# Mutating a nanobody against barstar

The target is barstar (barnase inhibitor) from Nocardioides.

Target sequence: MSGLEALLDGLLAPGVHRLHPSYDVGGLRPVVEHAGWRWAHLDGWTRETKGEVLHGLGEVLGFPEHYGRNLDALADCLDDICDATVLVWEGWGAFAVTDEPTFAVVVEILRRRTGRKGAAAFSVLLTGAGLDLALPELD

Starting nanobody, numbered sequentially along the chain: QVQLVESGGGLVQAGDSLRLSCAASGRTLSTYAEGWFRQAPGKERERVASIRISDGRTDYADSVKGRFTISRDNAKRTLYLQMNTLKPEDTAVYYCAALFYGDGWYWGQGTQVTVSS

Predicted structure:
């Protein structure tokens, strides 16, 4: 059983994880959706600023039109997610390398949402090269 | 300041190979990664391949895995993209790029690659 399968089956708690490089991102969507999770994919390779990342998150997670594209609005909209959701953030290193302090805040907001008891399951998978983070890896 | 100059683009037939080069000059410190991106008409710029400077780790777009190879000659400050088994879908402007800590991506002017069927 892979780490991703364990997460999707509820054997691992939702969280923010680095995805082991052996996973082929192009093949993940059917696996996620077959397990009953909503798939959200953020292509982050050219999203290097706070604004670009917040805009992209709103698009792929389906945030409402009034989403203010700021950190407080991000936290609020994440609280409203009502379906089990996997967010795959590909190319996260672009933002992390360019604006590390803001990246750290965004990751903490995501992490707090993944740990929210009583809410729909929410997990984040970081894929592609980036900073050496003290985050667990799914393999 | 950094300058990135691409070369090696052109018109080829499907199945052909091309080798792109990117010569870097100027700023040498704080580079996290270098890469090749491409942009077809009417589409957003997409990552093709990247190489992390610290350890040489490479990443490829799924659409080019097994056909394209990124490499770097540190002494010449030159980044390469070997493109084999080219397809019409590979037609795009190809950009060399460098990602700097705290500063973001810097882009070359681009080189056109056109693959006819």
């Amino acid at each position: 059983m892979s780490g991703l399968e364990a997460l999707l089956d509820g054997l691992l708690a939702p969280g923010v994880h680095r995805l082991h490089p052996s996973y082929d991102v192009g093949g993940l969507r059917p696996v996620v959706e077959h397990a009953g999770w909503r798939w959200a994919h953020l292509d982050g390779w050219t999203r290097e600023t706070k604004g670009e990342v917040l805009h992209g998150l709103g698009e792929v997670l389906g945030f409402p039109e009034h989403y203010g594209r700021n950190l407080d609005a991000l936290a609020d909209c994440l609280d409203d997610i009502c379906d089990a959701t996997v967010l795959v953030w590909e190319g996260w290193g672009a933002f992390a390398v360019t604006d590390e302090p803001t990246f750290a805040v965004v990751v903490e907001i995501l992490r707090r949402r993944t740990g929210r008891k009583g809410a729909a399951a929410f997990s984040v998978l970081l894929t592609g090269a980036g900073l050496d983070l003290a985050l667990p890896e799914l393999d | 300041q950094v300058q990135l100059v691409e070369s090696g683009g052109g018109l080829v037939q499907a199945g052909d190979s091309l080798r792109l080069s990117c010569a870097a000059s100027g700023r040498t410190l704080s580079t996290y990664a270098e890469g090749w991106f491409r942009q077809a008409p009417g589409k957003e710029r997409e990552r093709v391949a990247s190489i992390r400077i610290s350890d040489g780790r490479t990443d490829y777009a799924d659409s080019v895995k097994g056909r394209f190879t990124i490499s770097r000659d540190n002494a010449k400050r030159t980044l390469y993209l070997q493109m084999n088994t080219l397809k019409p879908e590979d037609t795009a402007v190809y950009y060399c790029a460098a990602l700097f800590y705290g500063d973001g991506w810097y882009w070359g002017q681009g080189t056109q690659v056109t693959v006819s069927s």

All structures and binding effects here are computed predictions, not laboratory measurements.

Q: In the nanobody, Ser50 rests against target Trp45, Arg52 hydrogen-bonds to the backbone of target Gly130, and Tyr101 lies on target Val97. What do Ser50→Ala, Arg52→Ser and Tyr101→Phe do together?

A: The candidate is predicted to bind far more weakly than the starting design, which remains the current lead. The model finds no reliable placement for it. Each mutation removes a polar group, but their effects cannot be separated.

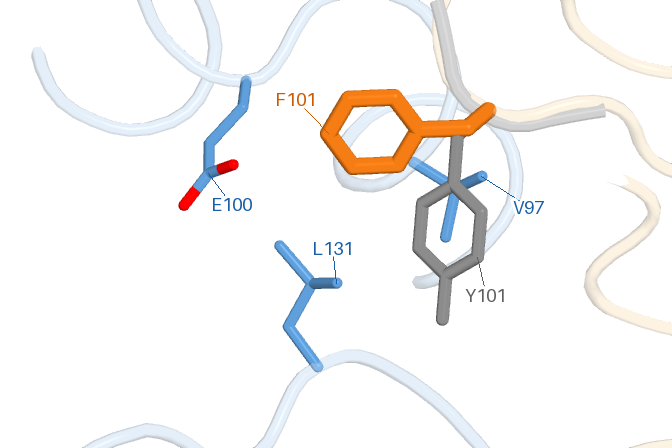
Tyr101→Phe, laid onto the earlier pose near target Val97, Glu100 and Leu131, with the old side chain gray, the new one orange and target residues blue. These views use one predicted model apiece and draw its polar contacts as dashes; the text follows the consensus of the predictions, so the two can differ.

Q: Asp59 touches target Trp45 and hydrogen-bonds to the backbone of target Ala129. How does Asp59→Tyr fare?

A: Predicted affinity is about unchanged, and the mutation is not kept. The nanobody docks differently, with Tyr59 against target Asp9 and Gly10, so the tie says little about whether tyrosine suits the original site.

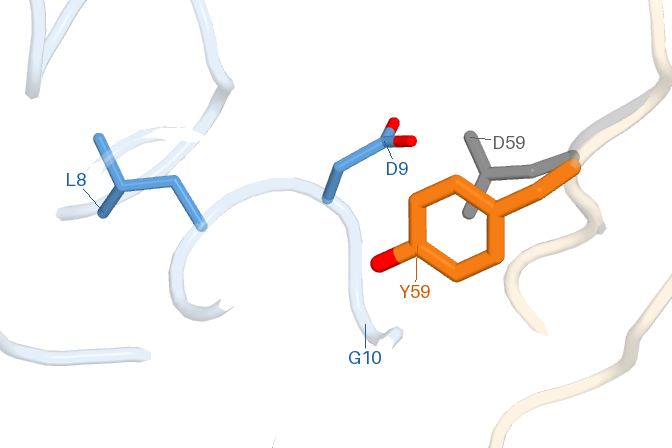
Asp59→Tyr near target Leu8, Asp9 and Gly10, with the old binder laid onto the new pose.

Q: Arg57 leans on target Ala129, Gly102 shares a backbone hydrogen bond with target Val97, and Gly104 grazes target Glu48 and Thr98. What follows from Arg57→Tyr, Gly102→Leu and Gly104→His?

A: By the model, this candidate is much less likely to bind, and it is dropped. No dependable complex emerges. Replacing two glycines may crowd or reshape CDR3, the third binding loop, although no single mutation can be blamed here.

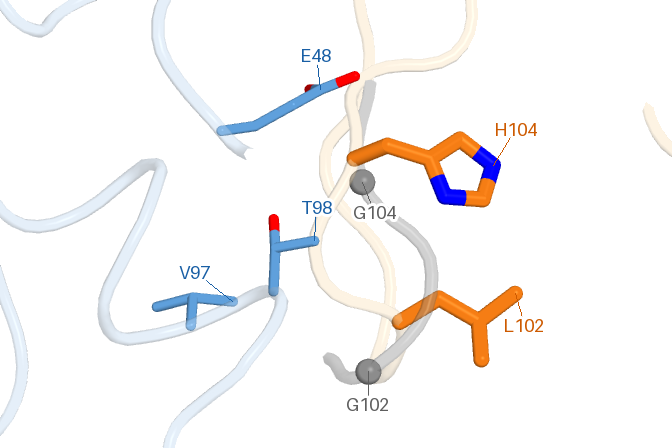
Gly102→Leu and Gly104→His, laid onto the earlier pose beside target Glu48, Val97 and Thr98.

Q: Leu99, in CDR3, sits against target Val97. What is the effect of Leu99→Ser?

A: Predicted affinity decreases sharply, so leucine stays. The model cannot place the candidate with confidence. A small, polar serine probably cannot shield the valine from water as a leucine does.

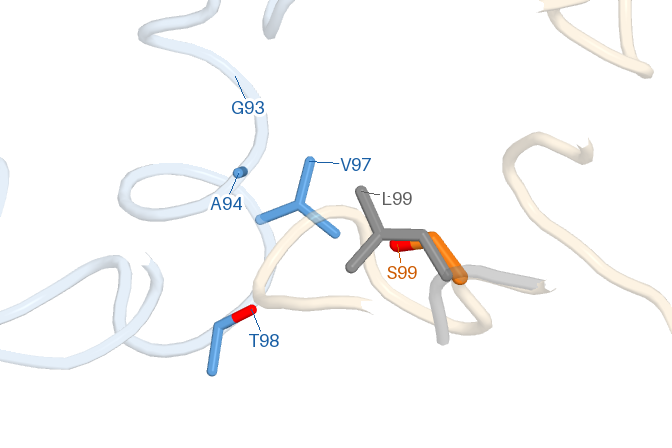
Leu99→Ser, laid onto the earlier pose near target Gly93, Ala94, Val97 and Thr98.

Q: Tyr32 contacts target Val97 and Gly130, hydrogen-bonding to the latter's backbone; Leu99 also meets that valine, and Asp103 brushes target Thr98. What about Tyr32→Val, Leu99→Tyr and Asp103→Asn?

A: Together they are predicted to diminish binding greatly, and none is kept. The docking is uncertain. Shrinking one neighbor of target Val97 while enlarging another may spoil the fit around it.

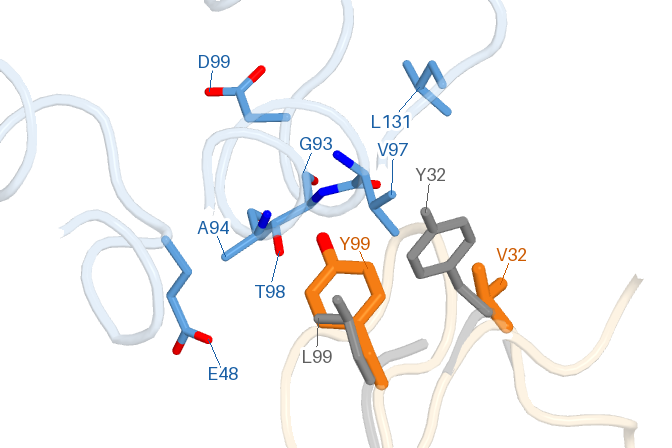
Leu99→Tyr and Tyr32→Val, laid onto the earlier pose near target Ala94, Val97, Thr98 and Leu131.

Q: What if Tyr32→Ile alone replaces the CDR1 tyrosine that spans target Val97 and Gly130?

A: The candidate is predicted to bind about as tightly, and the starting design is still the current lead. Ile32 touches both residues without the hydrogen bond, suggesting that nonpolar contact matters more here than the hydroxyl.

Elsewhere, Arg52 loses its bond to target Gly130, and Arg57 moves from target Ala129 to Pro21. Lys65 gains a salt bridge with target Asp24, while Asp59 approaches the like-charged target Glu90. These shifts may offset one another.

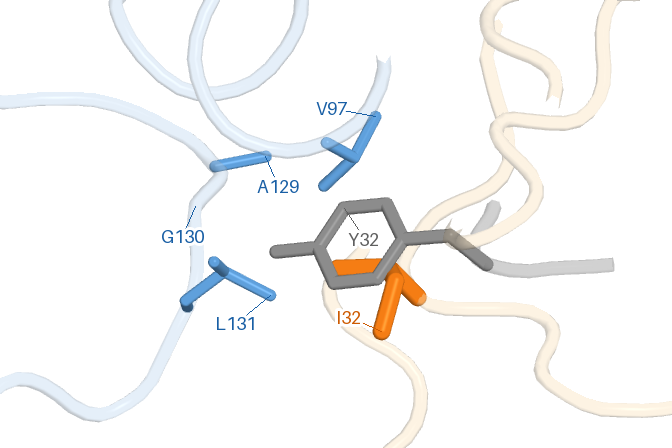
Tyr32→Ile beside target Val97, Ala129, Gly130 and Leu131.

Q: Tyr32 lies on target Val97 and Gly130, Ala33 has no consistent partner, and Phe100 only skims target Val97. How do Tyr32→Phe, Ala33→Met and Phe100→Val perform?

A: The candidate is predicted to bind more tightly and becomes the current lead, carrying all three mutations forward. Phe32 gives up the hydrogen bond but covers target Val97, Ala129 and Gly130. Met33 reaches target Trp45 and Ala129, while Val100 remains peripheral. Leu99 adds contact with target Ala94, as Ser50 leaves target Trp45 and Arg57 leaves target Ala129.

Broader nonpolar contact is a plausible reason, since a long, flexible methionine can settle against a tryptophan ring that alanine cannot reach. The gain, however, belongs to the set.

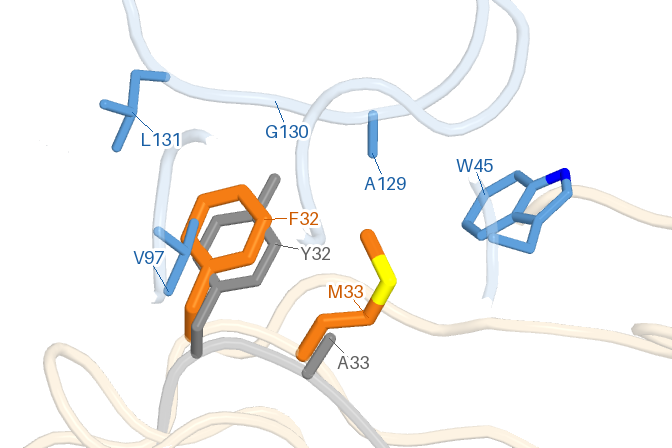
Tyr32→Phe and Ala33→Met with target Trp45, Val97, Ala129, Gly130 and Leu131.

Q: The backbone of Gly102 hydrogen-bonds to that of target Val97. What does Gly102→Pro do?

A: It is far inferior to the current lead by the score and is discarded. Pro102 only grazes target Val97 and Thr98, and the bond is gone, although Lys65 gains a salt bridge with target Asp24. Proline has no backbone NH and restricts loop shape, either of which could break the pairing.

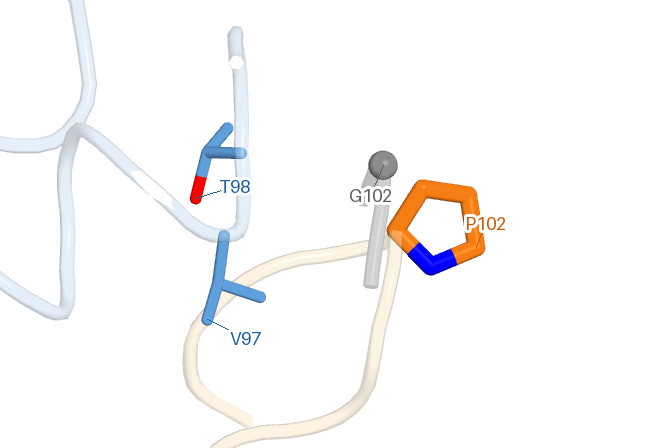
Gly102→Pro next to target Val97 and Thr98.

Q: Leu99 now rests on target Ala94 and Val97. What comes of Leu99→Gly?

A: The model rates binding as much less likely, and leucine is retained. As with serine, no trustworthy placement appears. This helical patch of the target seems to need a substantial hydrophobic side chain, and glycine may also loosen the loop.

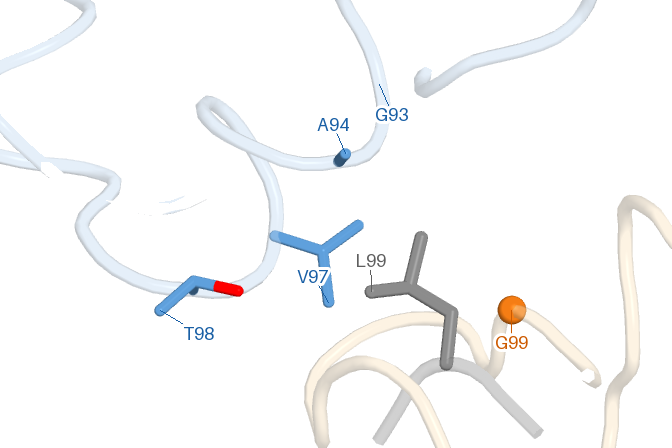
Leu99→Gly with target Gly93, Ala94, Val97 and Thr98.

Q: In the current lead, Arg57 of CDR2 lies against target Pro21. How does Arg57→Tyr fare on its own?

A: It is predicted to boost binding and joins the current lead. Tyr57 touches that proline only lightly, so the contacts do not explain the gain. The same mutation appeared earlier in a rejected trio, a reminder that a losing combination can contain a change that helps in another setting.

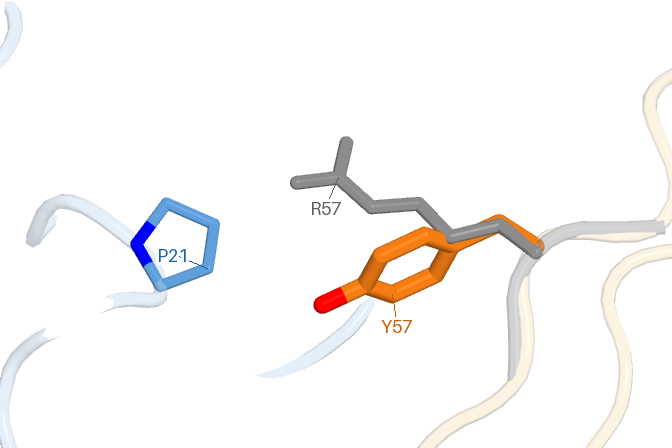
Arg57→Tyr beside target Pro21.

Q: Phe32 covers target Val97, Ala129 and Gly130, Met33 meets target Trp45 and Ala129, and Asp103 skims target Thr98. What happens with Phe32→Tyr, Met33→Ala and Asp103→Glu?

A: Predicted affinity decreases, and the current lead stands. Tyr32 keeps the ring's contacts and regains the bond to target Gly130, Glu103 stays marginal, and Ala33 makes no steady contact. Arg47 gains a salt bridge with target Glu90, and Tyr57 settles on target Pro21. Losing methionine's packing is the likeliest cost, though it is not tested alone.

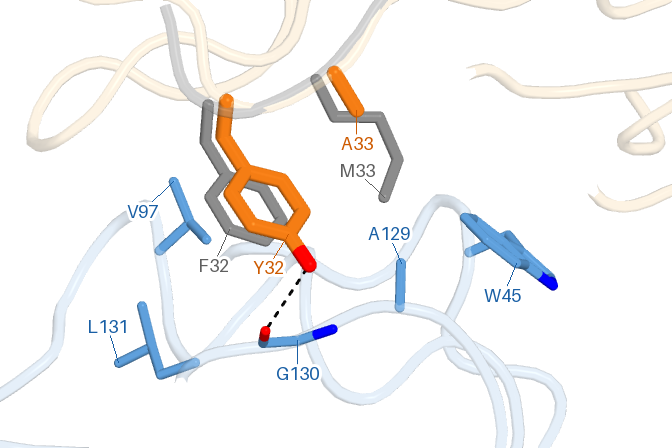
Phe32→Tyr and Met33→Ala with target Trp45, Val97, Ala129, Gly130 and Leu131.

Q: Gly104 makes only glancing contact with target Glu48 and Thr98. What does Gly104→Asn change?

A: The candidate is predicted to bind much more weakly and is set aside. Its position on barstar is unresolved. Glycine may matter here for the backbone shapes it allows or the room it leaves.

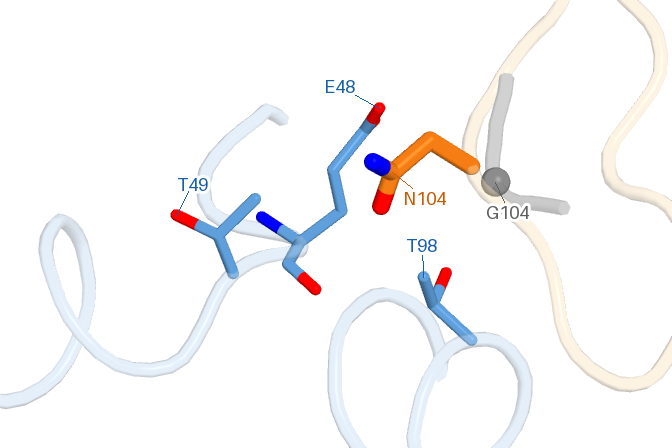
Gly104→Asn, laid onto the earlier pose near target Glu48, Thr49 and Thr98.

Q: Phe32 sits on target Val97, Ala129 and Gly130, while Tyr57 brushes target Pro21 and Gly104 brushes target Glu48 and Thr98. What results from Phe32→Tyr, Tyr57→His and Gly104→Arg?

A: Predicted affinity decreases steeply, leaving the current lead in place. The model settles on no convincing complex. Replacing Gly104 may contribute, but the other two mutations cannot be cleared.

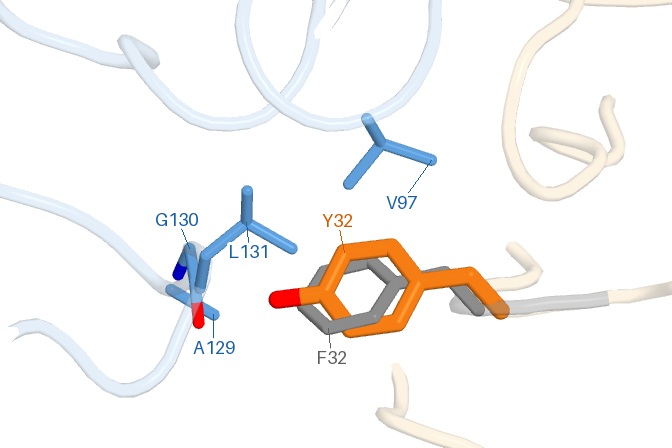
Phe32→Tyr, laid onto the earlier pose near target Val97, Ala129, Gly130 and Leu131.

Q: Gly102 pairs with target Val97 through its backbone. How does Gly102→Leu compare?

A: It is predicted to diminish binding and is not adopted. Leu102 preserves the hydrogen bond, which may be why it costs less than proline. The remaining penalty could reflect strain in a turn better suited to glycine.

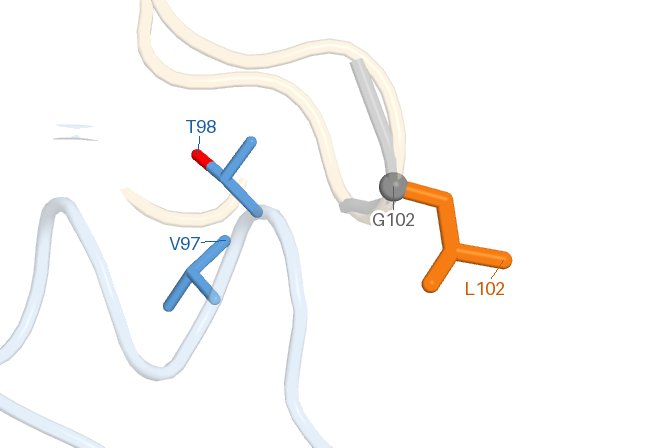
Gly102→Leu next to target Val97 and Thr98.

Q: Arg52 now only just reaches target Ala129. What does reversing its charge with Arg52→Asp do?

A: The candidate is inferior by the score, so arginine stays. Asp52 makes the same faint contact, leaving the loss unexplained by contacts. An added negative charge may be unwelcome near this acidic target.

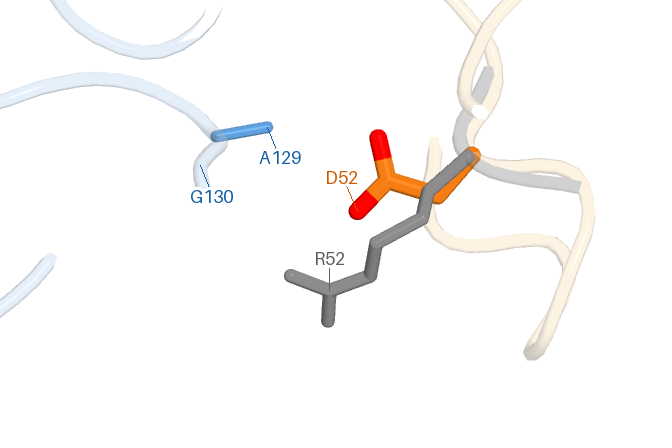
Arg52→Asp near target Ala129 and Gly130.

Q: Trp105 hydrogen-bonds to the backbone of target Trp45, lies against target Glu48, and bonds to that glutamate through its own backbone. What is the effect of Trp105→Asn?

A: Binding is predicted to be far weaker, and the mutation is rejected. Asn105 keeps only the backbone bond to target Glu48, and Met33 loses touch with target Ala129. Tryptophan probably supplies both a broad surface and a well-placed hydrogen-bond donor, which the shorter amide cannot match.

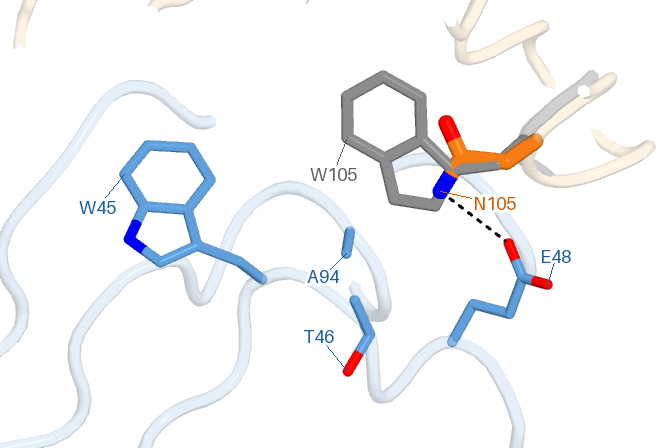
Trp105→Asn with target Trp45, Thr46, Glu48 and Ala94.

Q: Light contacts link Tyr57 to target Pro21, Asp103 to target Thr98, and Gly104 to target Glu48 and Thr98. How do Tyr57→Leu, Asp103→Glu and Gly104→Arg fare?

A: By the model, the candidate is less likely to bind, and it is not kept. Leu57 has no steady partner, Glu103 and Arg104 remain peripheral, and Arg47 gains a salt bridge with target Glu90. Arg104 can thus be accommodated, but it forms no salt bridge with nearby target Glu48. The contacts single out no cause.

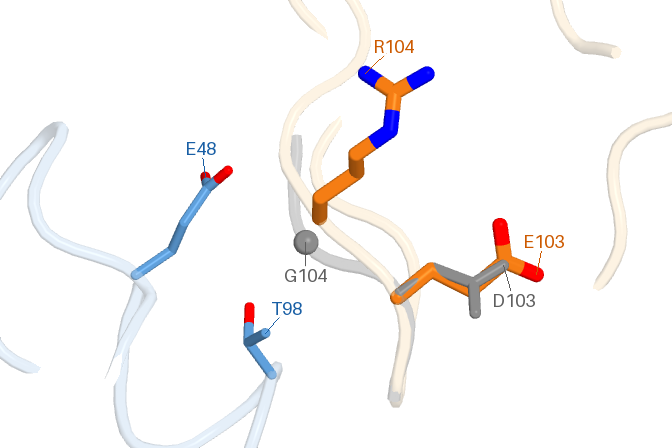
Gly104→Arg and Asp103→Glu beside target Glu48 and Thr98.

Q: Met33 bridges target Trp45 and Ala129, Val100 skims target Val97, and Gly104 grazes target Glu48 and Thr98. What do Met33→Leu, Val100→Ile and Gly104→Pro bring?

A: The candidate is far inferior by the score and is dropped. Leu33 keeps target Ala129 but loses target Trp45, and Ile100 stays marginal. Pro104 presses on target Glu48, the Asp103 backbone bonds to target Thr98, and Arg47 pairs with target Glu90. Leucine's shorter reach or a stiffened loop may outweigh these additions.

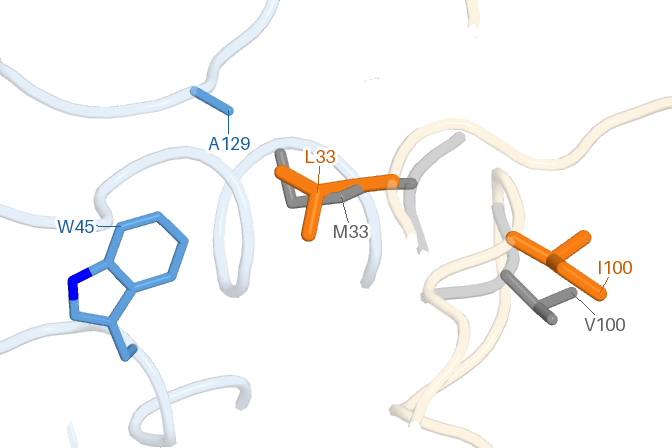
Met33→Leu and Val100→Ile with target Trp45 and Ala129.

The best design overall carries Tyr32→Phe, Ala33→Met, Arg57→Tyr and Phe100→Val. It is predicted to bind far more tightly than the starting nanobody, and its interface is modelled with confidence.

Final sequence: QVQLVESGGGLVQAGDSLRLSCAASGRTLSTFMEGWFRQAPGKERERVASIRISDGYTDYADSVKGRFTISRDNAKRTLYLQMNTLKPEDTAVYYCAALVYGDGWYWGQGTQVTVSS

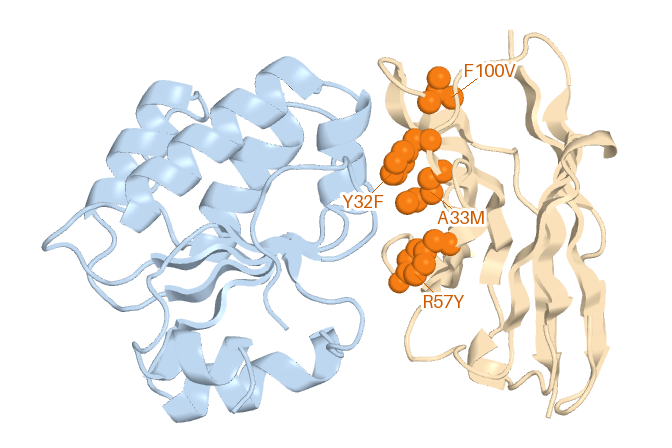
The whole final complex, with the target pale blue, the binder pale orange and side chains that differ from the start as orange spheres.

The predictions favor a binder that covers barstar's nonpolar surface. Nanobody Phe32, Leu99 and Tyr101 gather around target Val97, and Met33 spans target Trp45 and Ala129. Position 32 appears to need hydrophobic bulk more than a hydroxyl, position 33 a long, flexible side chain, and position 99 leucine. Framework residues Phe37, Arg47 and Trp107 complete the cover over target Trp45 and Thr46.

They also favor tryptophan at binder position 105, combining packing with hydrogen bonds, and glycines at 102 and 104, the first pairing with the backbone of target Val97. At the binder's edge, tyrosine is preferred to arginine at 57, and arginine to aspartate at 52. The changes to avoid, by the model, are shrinking Leu99 or Trp105, replacing either glycine, and trading away central packing for extra polar contacts.